The target is the tRNA threonylcarbamoyladenosine biosynthesis protein TsaE from Alphaproteobacteria: MVFLPDDAATAQLGAALAALLRRGDLVVLEGDLGAGKTALARAIIRTLMGDPRMDVPSPSFALVQPYEGKGLSVIHADLYRLAAAGDVSELGLLDDPDAIVIVEWAERSPEIEAEASVRVELSVPHSGEGREASVTFGDERSLEKPNG

The starting design is a 94-residue minibinder: QNEPVDVQGFTEIGIKNGKMTSRMRLTNGKTKTLAVPLSDLLALVKAEDGEDAEDISDERLLLKLLRQFMKAFRAFRKALRAGLISAADDDDNQ

Folding the sequences together gives this model.
Amino acid sequence: MVFLPDDAATAQLGAALAALLRRGDLVVLEGDLGAGKTALARAIIRTLMGDPRMDVPSPSFALVQPYEGKGLSVIHADLYRLAAAGDVSELGLLDDPDAIVIVEWAERSPEIEAEASVRVELSVPHSGEGREASVTFGDERSLEKPNG
Amino acid sequence: QNEPVDVQGFTEIGIKNGKMTSRMRLTNGKTKTLAVPLSDLLALVKAEDGEDAEDISDERLLLKLLRQFMKAFRAFRKALRAGLISAADDDDNQ
Repeated sequence: MVFLPDDAATAQLGAALAALLRRGDLVVLEGDLGAGKTALARAIIRTLMGDPRMDVPSPSFALVQPYEGKGLSVIHADLYRLAAAGDVSELGLLDDPDAIVIVEWAERSPEIEAEASVRVELSVPHSGEGREASVTFGDERSLEKPNG
Repeated sequence: QNEPVDVQGFTEIGIKNGKMTSRMRLTNGKTKTLAVPLSDLLALVKAEDGEDAEDISDERLLLKLLRQFMKAFRAFRKALRAGLISAADDDDNQ
């Protein structure tokens, strides 16, 4: 469990996660509305692309937004508007085995949840101040020793 | 020493003049647009889904069209990296 007192802490977590991500990772960002999922996704993508000012808009309307840079392909998706009506498998989010896929509201798709290689759960503490993040890897990776 | 020209950064996907489009910046500093007519994307959906394409909802159809476009985007990127597509500042309406 990691406490995030402000947006700068969220950016630091995003950078730390980005350093551990590999091609083909499926990152699921879970948590209630306003828990900071888009801010964390933005931090991850900016770090992966090597551009701290890169425009990373919410994909809530576009559904899927690709990014390319530093030899990486990243797909950012938001399933909030799809889950009530859609078949998420029709988007083909996992079609490119080399892409890093970052999915907000992944709990709307059992298929995406089952394939996650990195899971981040964001919440607002009972105090109401800041955010908390719980990061789970599907392998031996860890934030405590991201040792390069 | 020379790396192939590739797509760089955010790629905006939209619909304009009956085409699904992707405007992208390239690593050589130039801009390219991939534009695929919606009719072509629909034909690809029908080819893959056959009879099922006739019974799908509008929401599922949009998702299928977007998926076909993402396949076209990946193919375009591969061809660009292989030097099979001009990296000059051109629209794809040739």

The site has two main parts. One is a target strand running from Val64 to Glu68, where the binder's loop residues Gly9 and Thr11 form backbone hydrogen bonds and several binder side chains gather around the target's Pro66. The other is a short target helix with its flanking loops, where Leu82 and Leu91 offer hydrophobic surface beside the acidic Glu90, Asp95 and Asp96. The binder's second helix spans both parts.

All structures here are computed, as is every judgment of whether binding improves, weakens or holds; nothing is measured. Each trial makes one or two substitutions in the working design, the best binder so far, and is compared with it.

Trial 1 combines T11F and M70W, which together are expected to hurt binding. The binder's Thr11, in the loop, and Met70, in the second helix, both rest against the target's Pro66. The variant cannot be placed reliably on the target, so its contacts are unknown. Two large aromatic groups may crowd the proline, though either alone could be responsible.

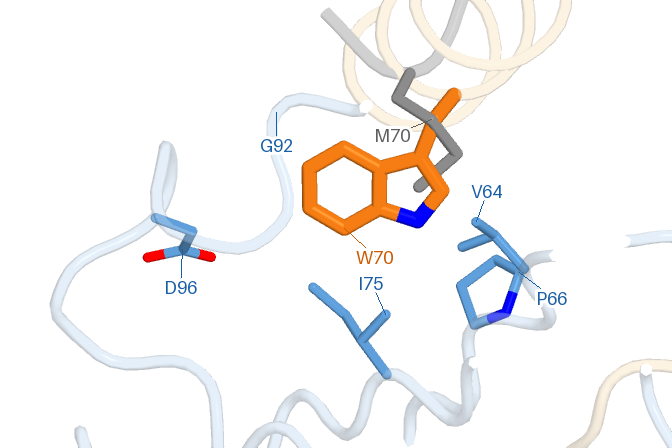
M70W, with the old side chain in gray, the new one in orange and target residues, including Val64, Pro66 and Ile75, in blue. Only one of the repeated predictions is pictured each time, with dashes for its possible hydrogen bonds; a bond that most other predictions lack is treated as absent in the text.

In trial 2, F10I with K64M is also expected to hurt. The binder's loop residue Phe10 lies against the target's Pro57, Gln65 and Tyr67, while Lys64 of the second helix forms a salt bridge with the target's Glu90. No dependable model of the new complex emerges. Methionine has roughly lysine's length but lacks its charge, so loss of the bridge is one plausible cost.

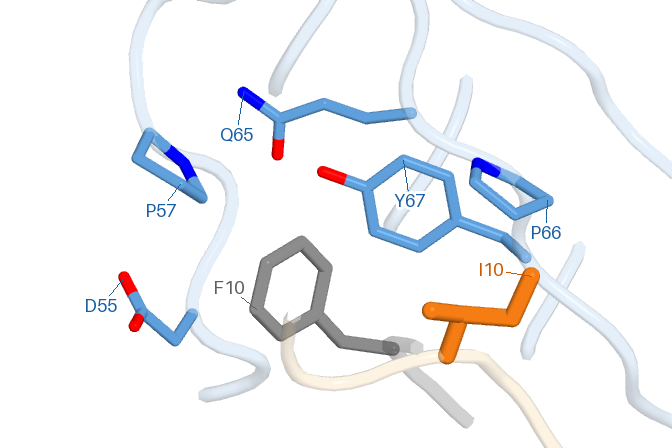
F10I, with the variant laid onto the earlier design's pose, near target residues including Pro57, Gln65 and Tyr67.

Trial 3 makes the single substitution R74N, and it is expected to hurt. From the binder's second helix, Arg74 pairs with the target's Asp95 and touches Asp96. The variant's binding mode is uncertain, but a short, neutral asparagine cannot form a salt bridge, which suggests that this acidic loop prefers a long, positive partner.

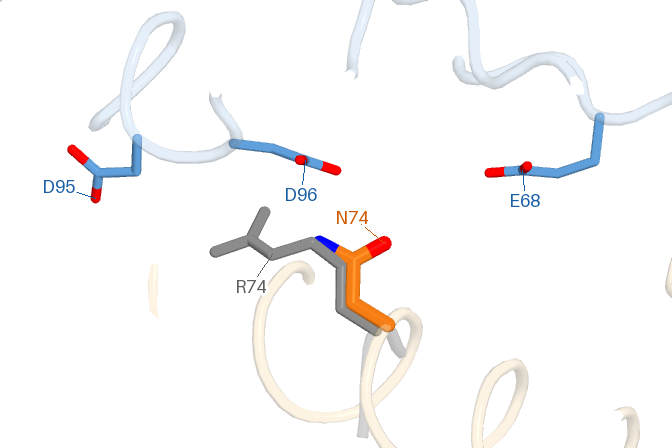
R74N with the target's Glu68, Asp95 and Asp96.

F73L, in trial 4, is expected to hurt as well. The binder's Phe73 extends from the second helix onto the target's Pro66, and where the leucine would sit is unresolved. Aromatic faces stack favorably on proline rings, and a smaller, branched side chain may cover this one less well.

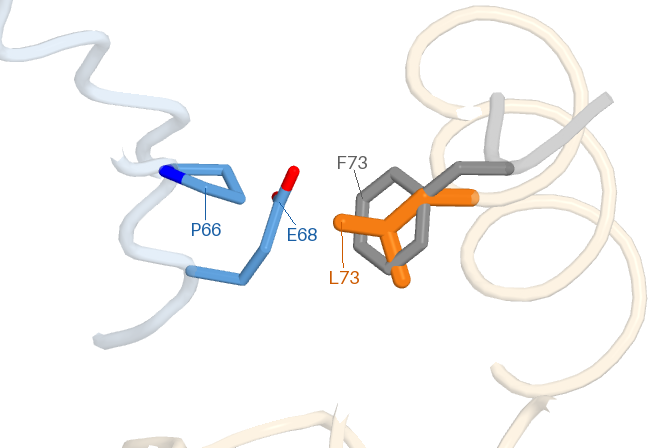
F73L beside the target's Pro66 and Glu68.

Trial 5 pairs I13F with R60W, a combination expected to hurt. Ile13, in the binder's first strand, touches the target's Pro66, and Arg60, in its second helix, forms a salt bridge with the target's Glu90. The modelling gives no trustworthy arrangement for the variant. Extra bulk near the proline and the missing charge are both possible causes.

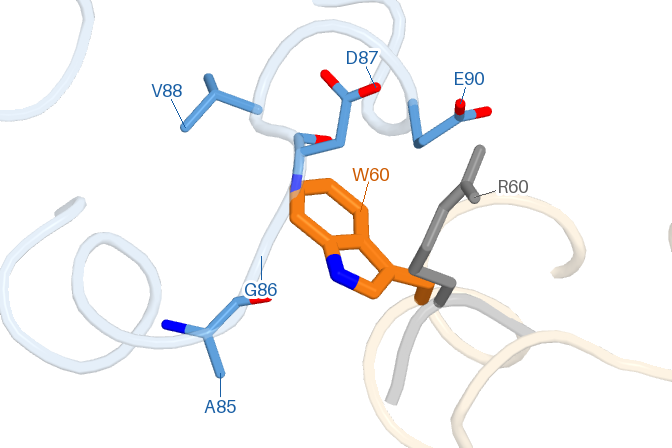
R60W, with the variant superimposed on the earlier design's pose, near target residues including Asp87, Val88 and Glu90.

Together, G9I and L63A in trial 6 are expected to hurt. The binder's Gly9 bonds to the backbone of the target's Glu68, and the binder's Leu63, in the second helix, nestles among the target's Leu82, Glu90 and Leu91. The new contacts cannot be established. Alanine would probably leave that largely hydrophobic patch underfilled, and isoleucine may restrict a loop shape that glycine allows.

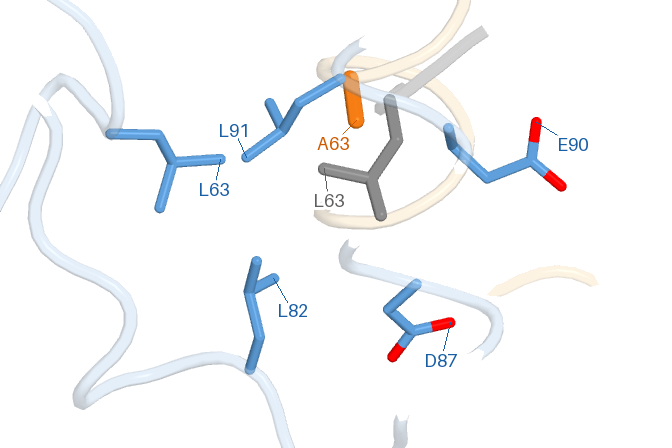
The binder's L63A among target residues including Leu82, Glu90 and Leu91.

Trial 7 introduces F10Y and K64L, and the pair is expected to hurt. Tyrosine adds only a hydroxyl to the ring that meets the target's Pro57, Gln65 and Tyr67, whereas leucine cannot keep the salt bridge to the target's Glu90. The variant has no reliable placement. Loss of the binder's Lys64 is shared with trial 2, but position 10 changes both times, so the cause stays open.

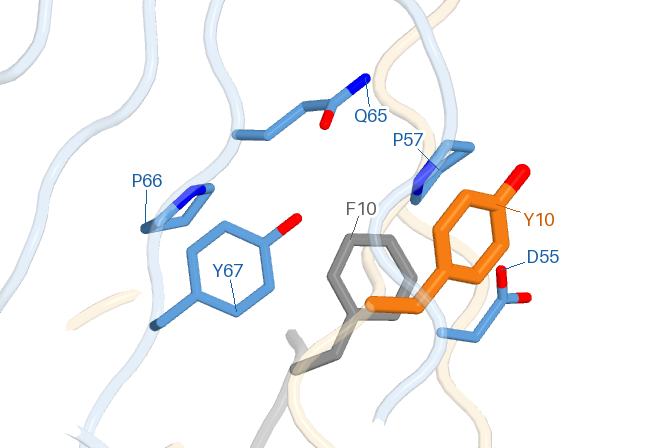
F10Y with target residues including Pro57, Gln65 and Tyr67.

In trial 8, T11S with F73Y is expected to help. The binder's Ser11 keeps both the backbone hydrogen bond and the packing that threonine has with the target's Pro66. The binder's Tyr73 still covers that proline, and it now also touches and hydrogen bonds to the target's Glu68. Adding a polar bond while retaining the ring is a plausible source of the gain, although serine may contribute. Both substitutions enter the working design.

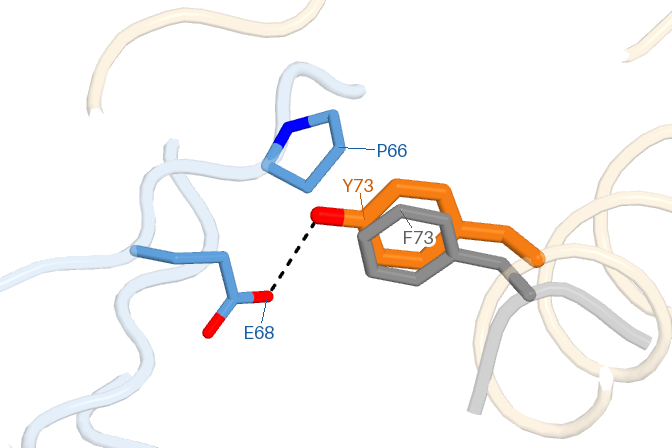
F73Y beside the target's Pro66 and Glu68.

Trial 9 combines E12T and R67N, which are expected to hurt greatly. Glu12, in the binder's first strand, only grazes the target's Gln65. Arg67, in its second helix, runs along the target's Glu90, Leu91 and Gly92 and forms a salt bridge with Asp95. The variant's position on the target is unclear. The arginine has much more to lose, making its replacement the likelier cause.

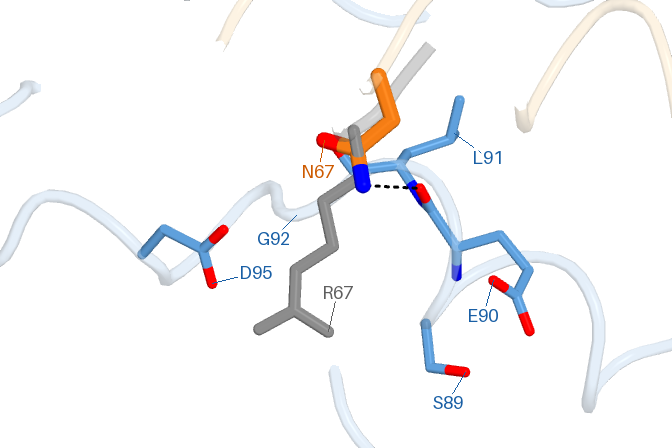
R67N with target residues including Glu90, Leu91, Gly92 and Asp95.

The two alanine substitutions of trial 10, S11A and R77A, are expected to hurt. The binder's Ala11 preserves serine's backbone bond and packing with the target's Pro66. In the binder's second helix, however, Ala77 makes no lasting contact, whereas arginine forms a salt bridge with the target's Glu68 and a hydrogen bond with its Ser73. Elsewhere, the binder's Leu66 leaves the target's Leu91, and the binder's Arg60 gains packing against the target's Glu90. The lost Arg77 interactions are the most apparent explanation.

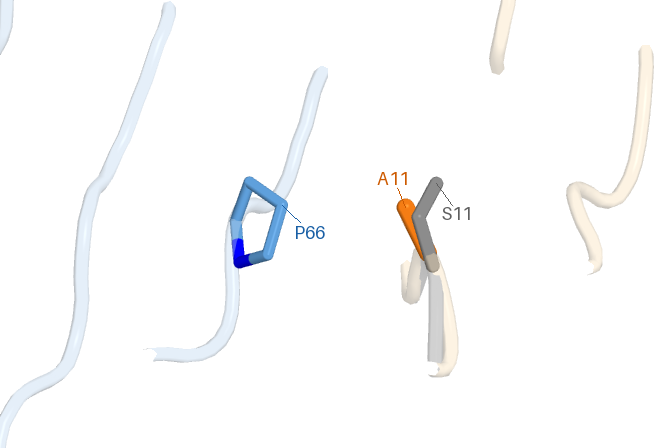
S11A next to the target's Pro66.

Trial 11 makes L38I alone, which is expected to help. Position 38 lies in the binder's first helix, and neither side chain consistently reaches the target. Elsewhere, the binder's Arg60 and Leu63 gain contact with the target's Asp87, while the binder's Glu59 comes close to that same negative charge and its Arg67 loses contact with the target's Glu90. These mixed shifts do not clearly explain the gain, which may reflect altered packing within the binder. Ile38 is carried forward.

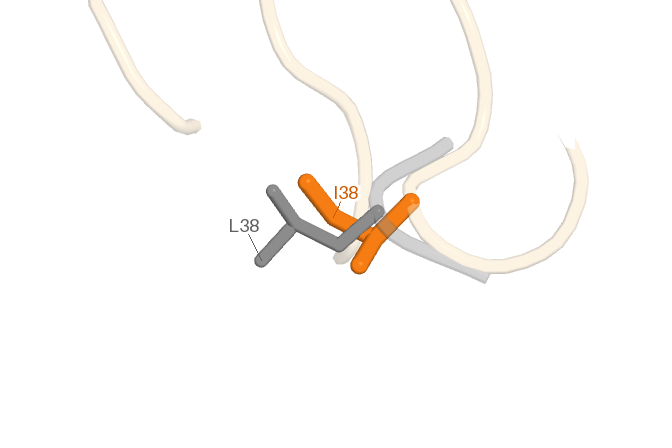
L38I, with no target residue close enough to be drawn.

In trial 12, S11D and R67A are expected to hurt severely. The binder's Ser11 bonds to the backbone of the target's Pro66, and its Arg67 meets the target's Leu91, Gly92 and Asp95. No credible complex is obtained for the variant. Alanine has neither arginine's reach nor its charge, echoing trial 9, though an aspartate added near an acidic site could also be unfavorable.

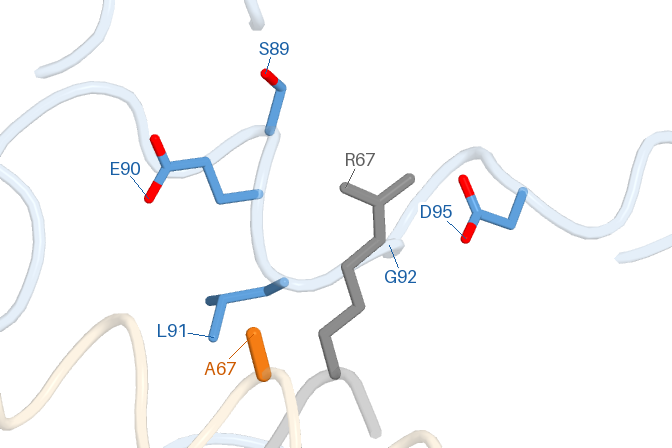
R67A with target residues including Leu91, Gly92 and Asp95.

Trial 13 alters the binder's loop with V7I and F10K, and the pair is expected to help. Ile7 touches the target's Glu68, as valine does. Lys10 gives up phenylalanine's contact with the target's Pro57, but still lies along Gln65 and Tyr67 and adds a salt bridge to Asp55. New bridges also link the binder's Arg77 and Arg81 to the target's Asp96 and Glu68, respectively, while the binder's Arg60 loses its packing and bridge with the target's Asp87. Lysine may suit the spot because its hydrocarbon stem packs while its tip finds an acid, but its effect is not isolated. The working design takes both substitutions.

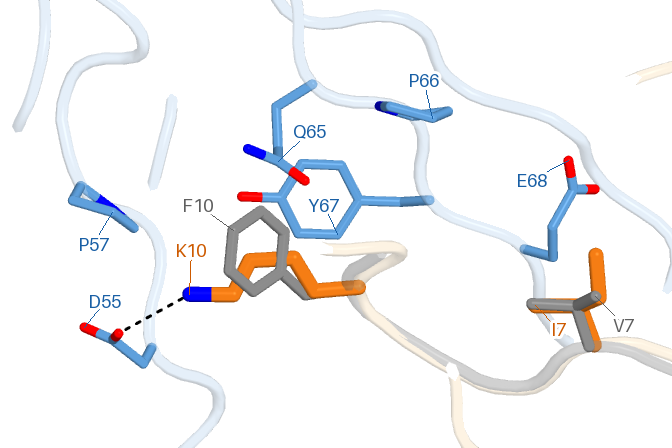
F10K and V7I with target residues including Asp55, Gln65, Tyr67 and Glu68.

G9R and E59L, in trial 14, are expected to hurt by a wide margin. The binder's Arg9 loses glycine's backbone bond to the target's Glu68 and finds no stable contact in return. In the binder's second helix, Glu59 touches the target's Leu82 and Ala83 and hydrogen bonds to the Ala83 backbone, whereas Leu59 only meets the target's Ala85. A hydrogen bond thus disappears from each part of the site, and either loss may matter.

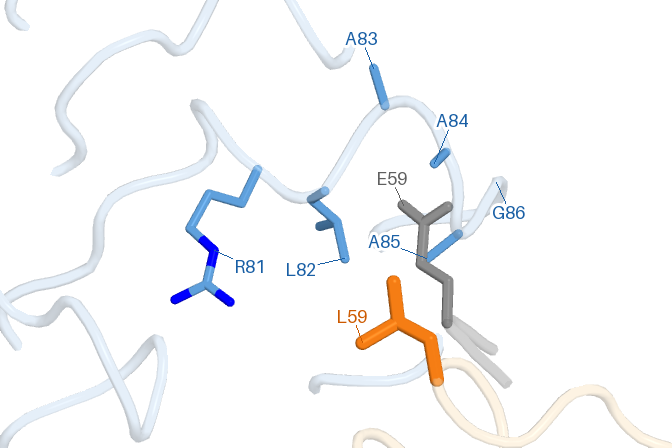
E59L beside target residues including Leu82, Ala83 and Ala85.

Trial 15 pairs G9E with E12D and is expected to hurt greatly. The binder's Glu9 lacks the backbone bond to the target's Glu68 and sits near the like-charged Asp51 of the target. The binder's Asp12 still hydrogen bonds to the target's Gln65, though no longer through the backbone as Glu12 does in the working design. The binder's Leu66 also loses touch with the target's Leu63. Since side chains of either charge at position 9 accompany loss of the same bond, glycine's small size or backbone freedom is probably important.

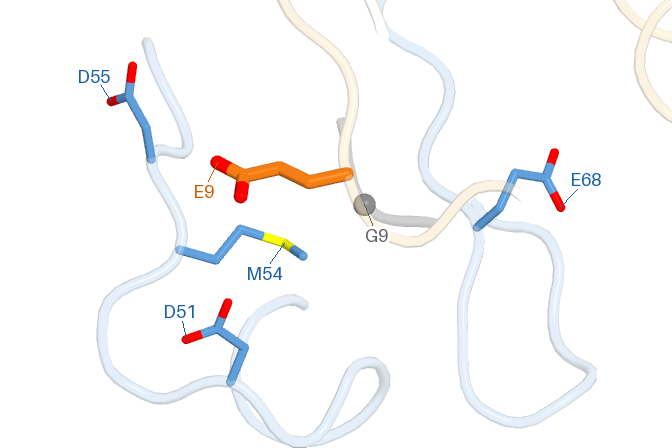
G9E with the target's Asp51, Met54, Asp55 and Glu68.

On its own, R67L in trial 16 is expected to hurt severely. The binder's Leu67 retains contact with the target's Leu91 but loses Gly92 and the salt bridge to Asp95. The effect spreads to the target's Glu90, which loses its bridge to the binder's Arg60 and its packing with the binder's Leu63 and Lys64. This trial isolates position 67: hydrophobic contact appears insufficient, and the arginine may hold this stretch of helix in place.

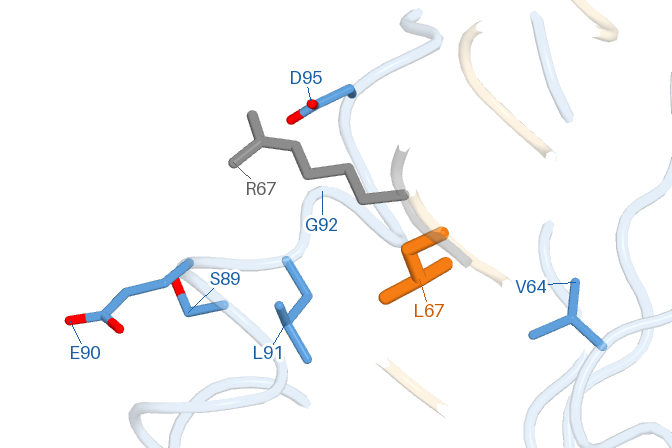
R67L with target residues including Glu90, Leu91, Gly92 and Asp95.

Trial 17 brings K64Y together with M70V, a pairing expected to hurt a great deal. The binder's Tyr64 offers the target's Glu90 a hydrogen bond in place of lysine's salt bridge and packing. The binder's Met70 covers the target's Val64 and Pro66, whereas the shorter valine just brushes the former. The binder's Leu63 trades the target's Glu90 for Ala85 and Val88, and the binder's Arg60 also meets Ala85. Lost charge and lost reach may both unsettle the helix.

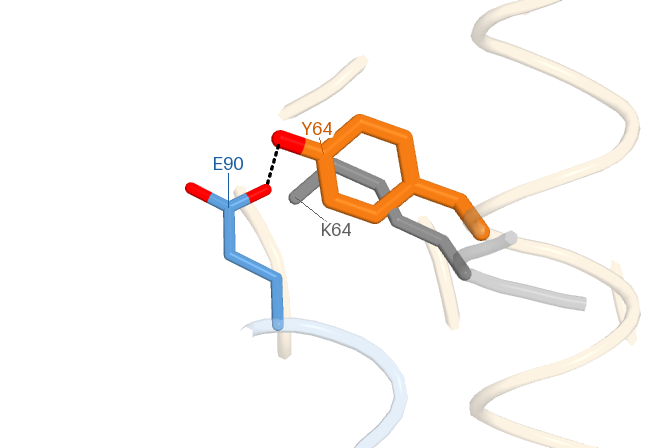
K64Y beside the target's Glu90.

The best design overall is the working design from trial 13, which carries V7I, F10K, T11S, L38I and F73Y and is predicted to bind far better than the start, with a confidently modelled interface.

Its sequence is: QNEPVDIQGKSEIGIKNGKMTSRMRLTNGKTKTLAVPISDLLALVKAEDGEDAEDISDERLLLKLLRQFMKAYRAFRKALRAGLISAADDDDNQ

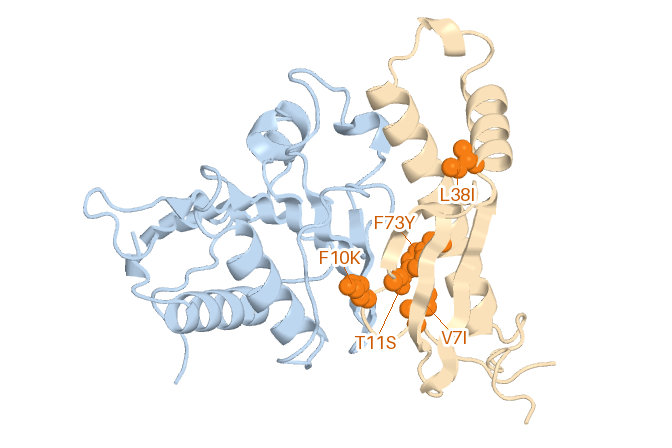
The whole final complex, with the target in pale blue, the binder in pale orange and the side chains that differ from the start as orange spheres.

The predictions favor a binder that follows the target's strand with backbone hydrogen bonds and surrounds its Pro66. On the binder, that means glycine at position 9, a small residue such as serine at 11, isoleucine at 13 and a long, flexible hydrophobic side chain at 70. Position 73 appears to want an aromatic ring, with tyrosine also reaching the target's Glu68. Position 10 need not be aromatic, since lysine there packs along the strand and pairs with the target's Asp55. Many of these preferences rest on paired substitutions and remain inferences.

Along the binder's second helix, the predictions favor long, positive side chains around a hydrophobic center formed by leucines at 63 and 66. Arg67, bridging to the target's Asp95, has the strongest support, and Arg74 is also backed by a single substitution. The binder's Arg60 and Lys64 complement the target's Glu90, its Arg77 serves the target's Glu68 and Asp96, and its Glu59 bonds to the target's backbone at Ala83. The changes to avoid are neutralizing or shortening those basic residues, adding a side chain at position 9, trimming the hydrophobic residues at 63 and 70, and crowding the target's Pro66 with additional large rings.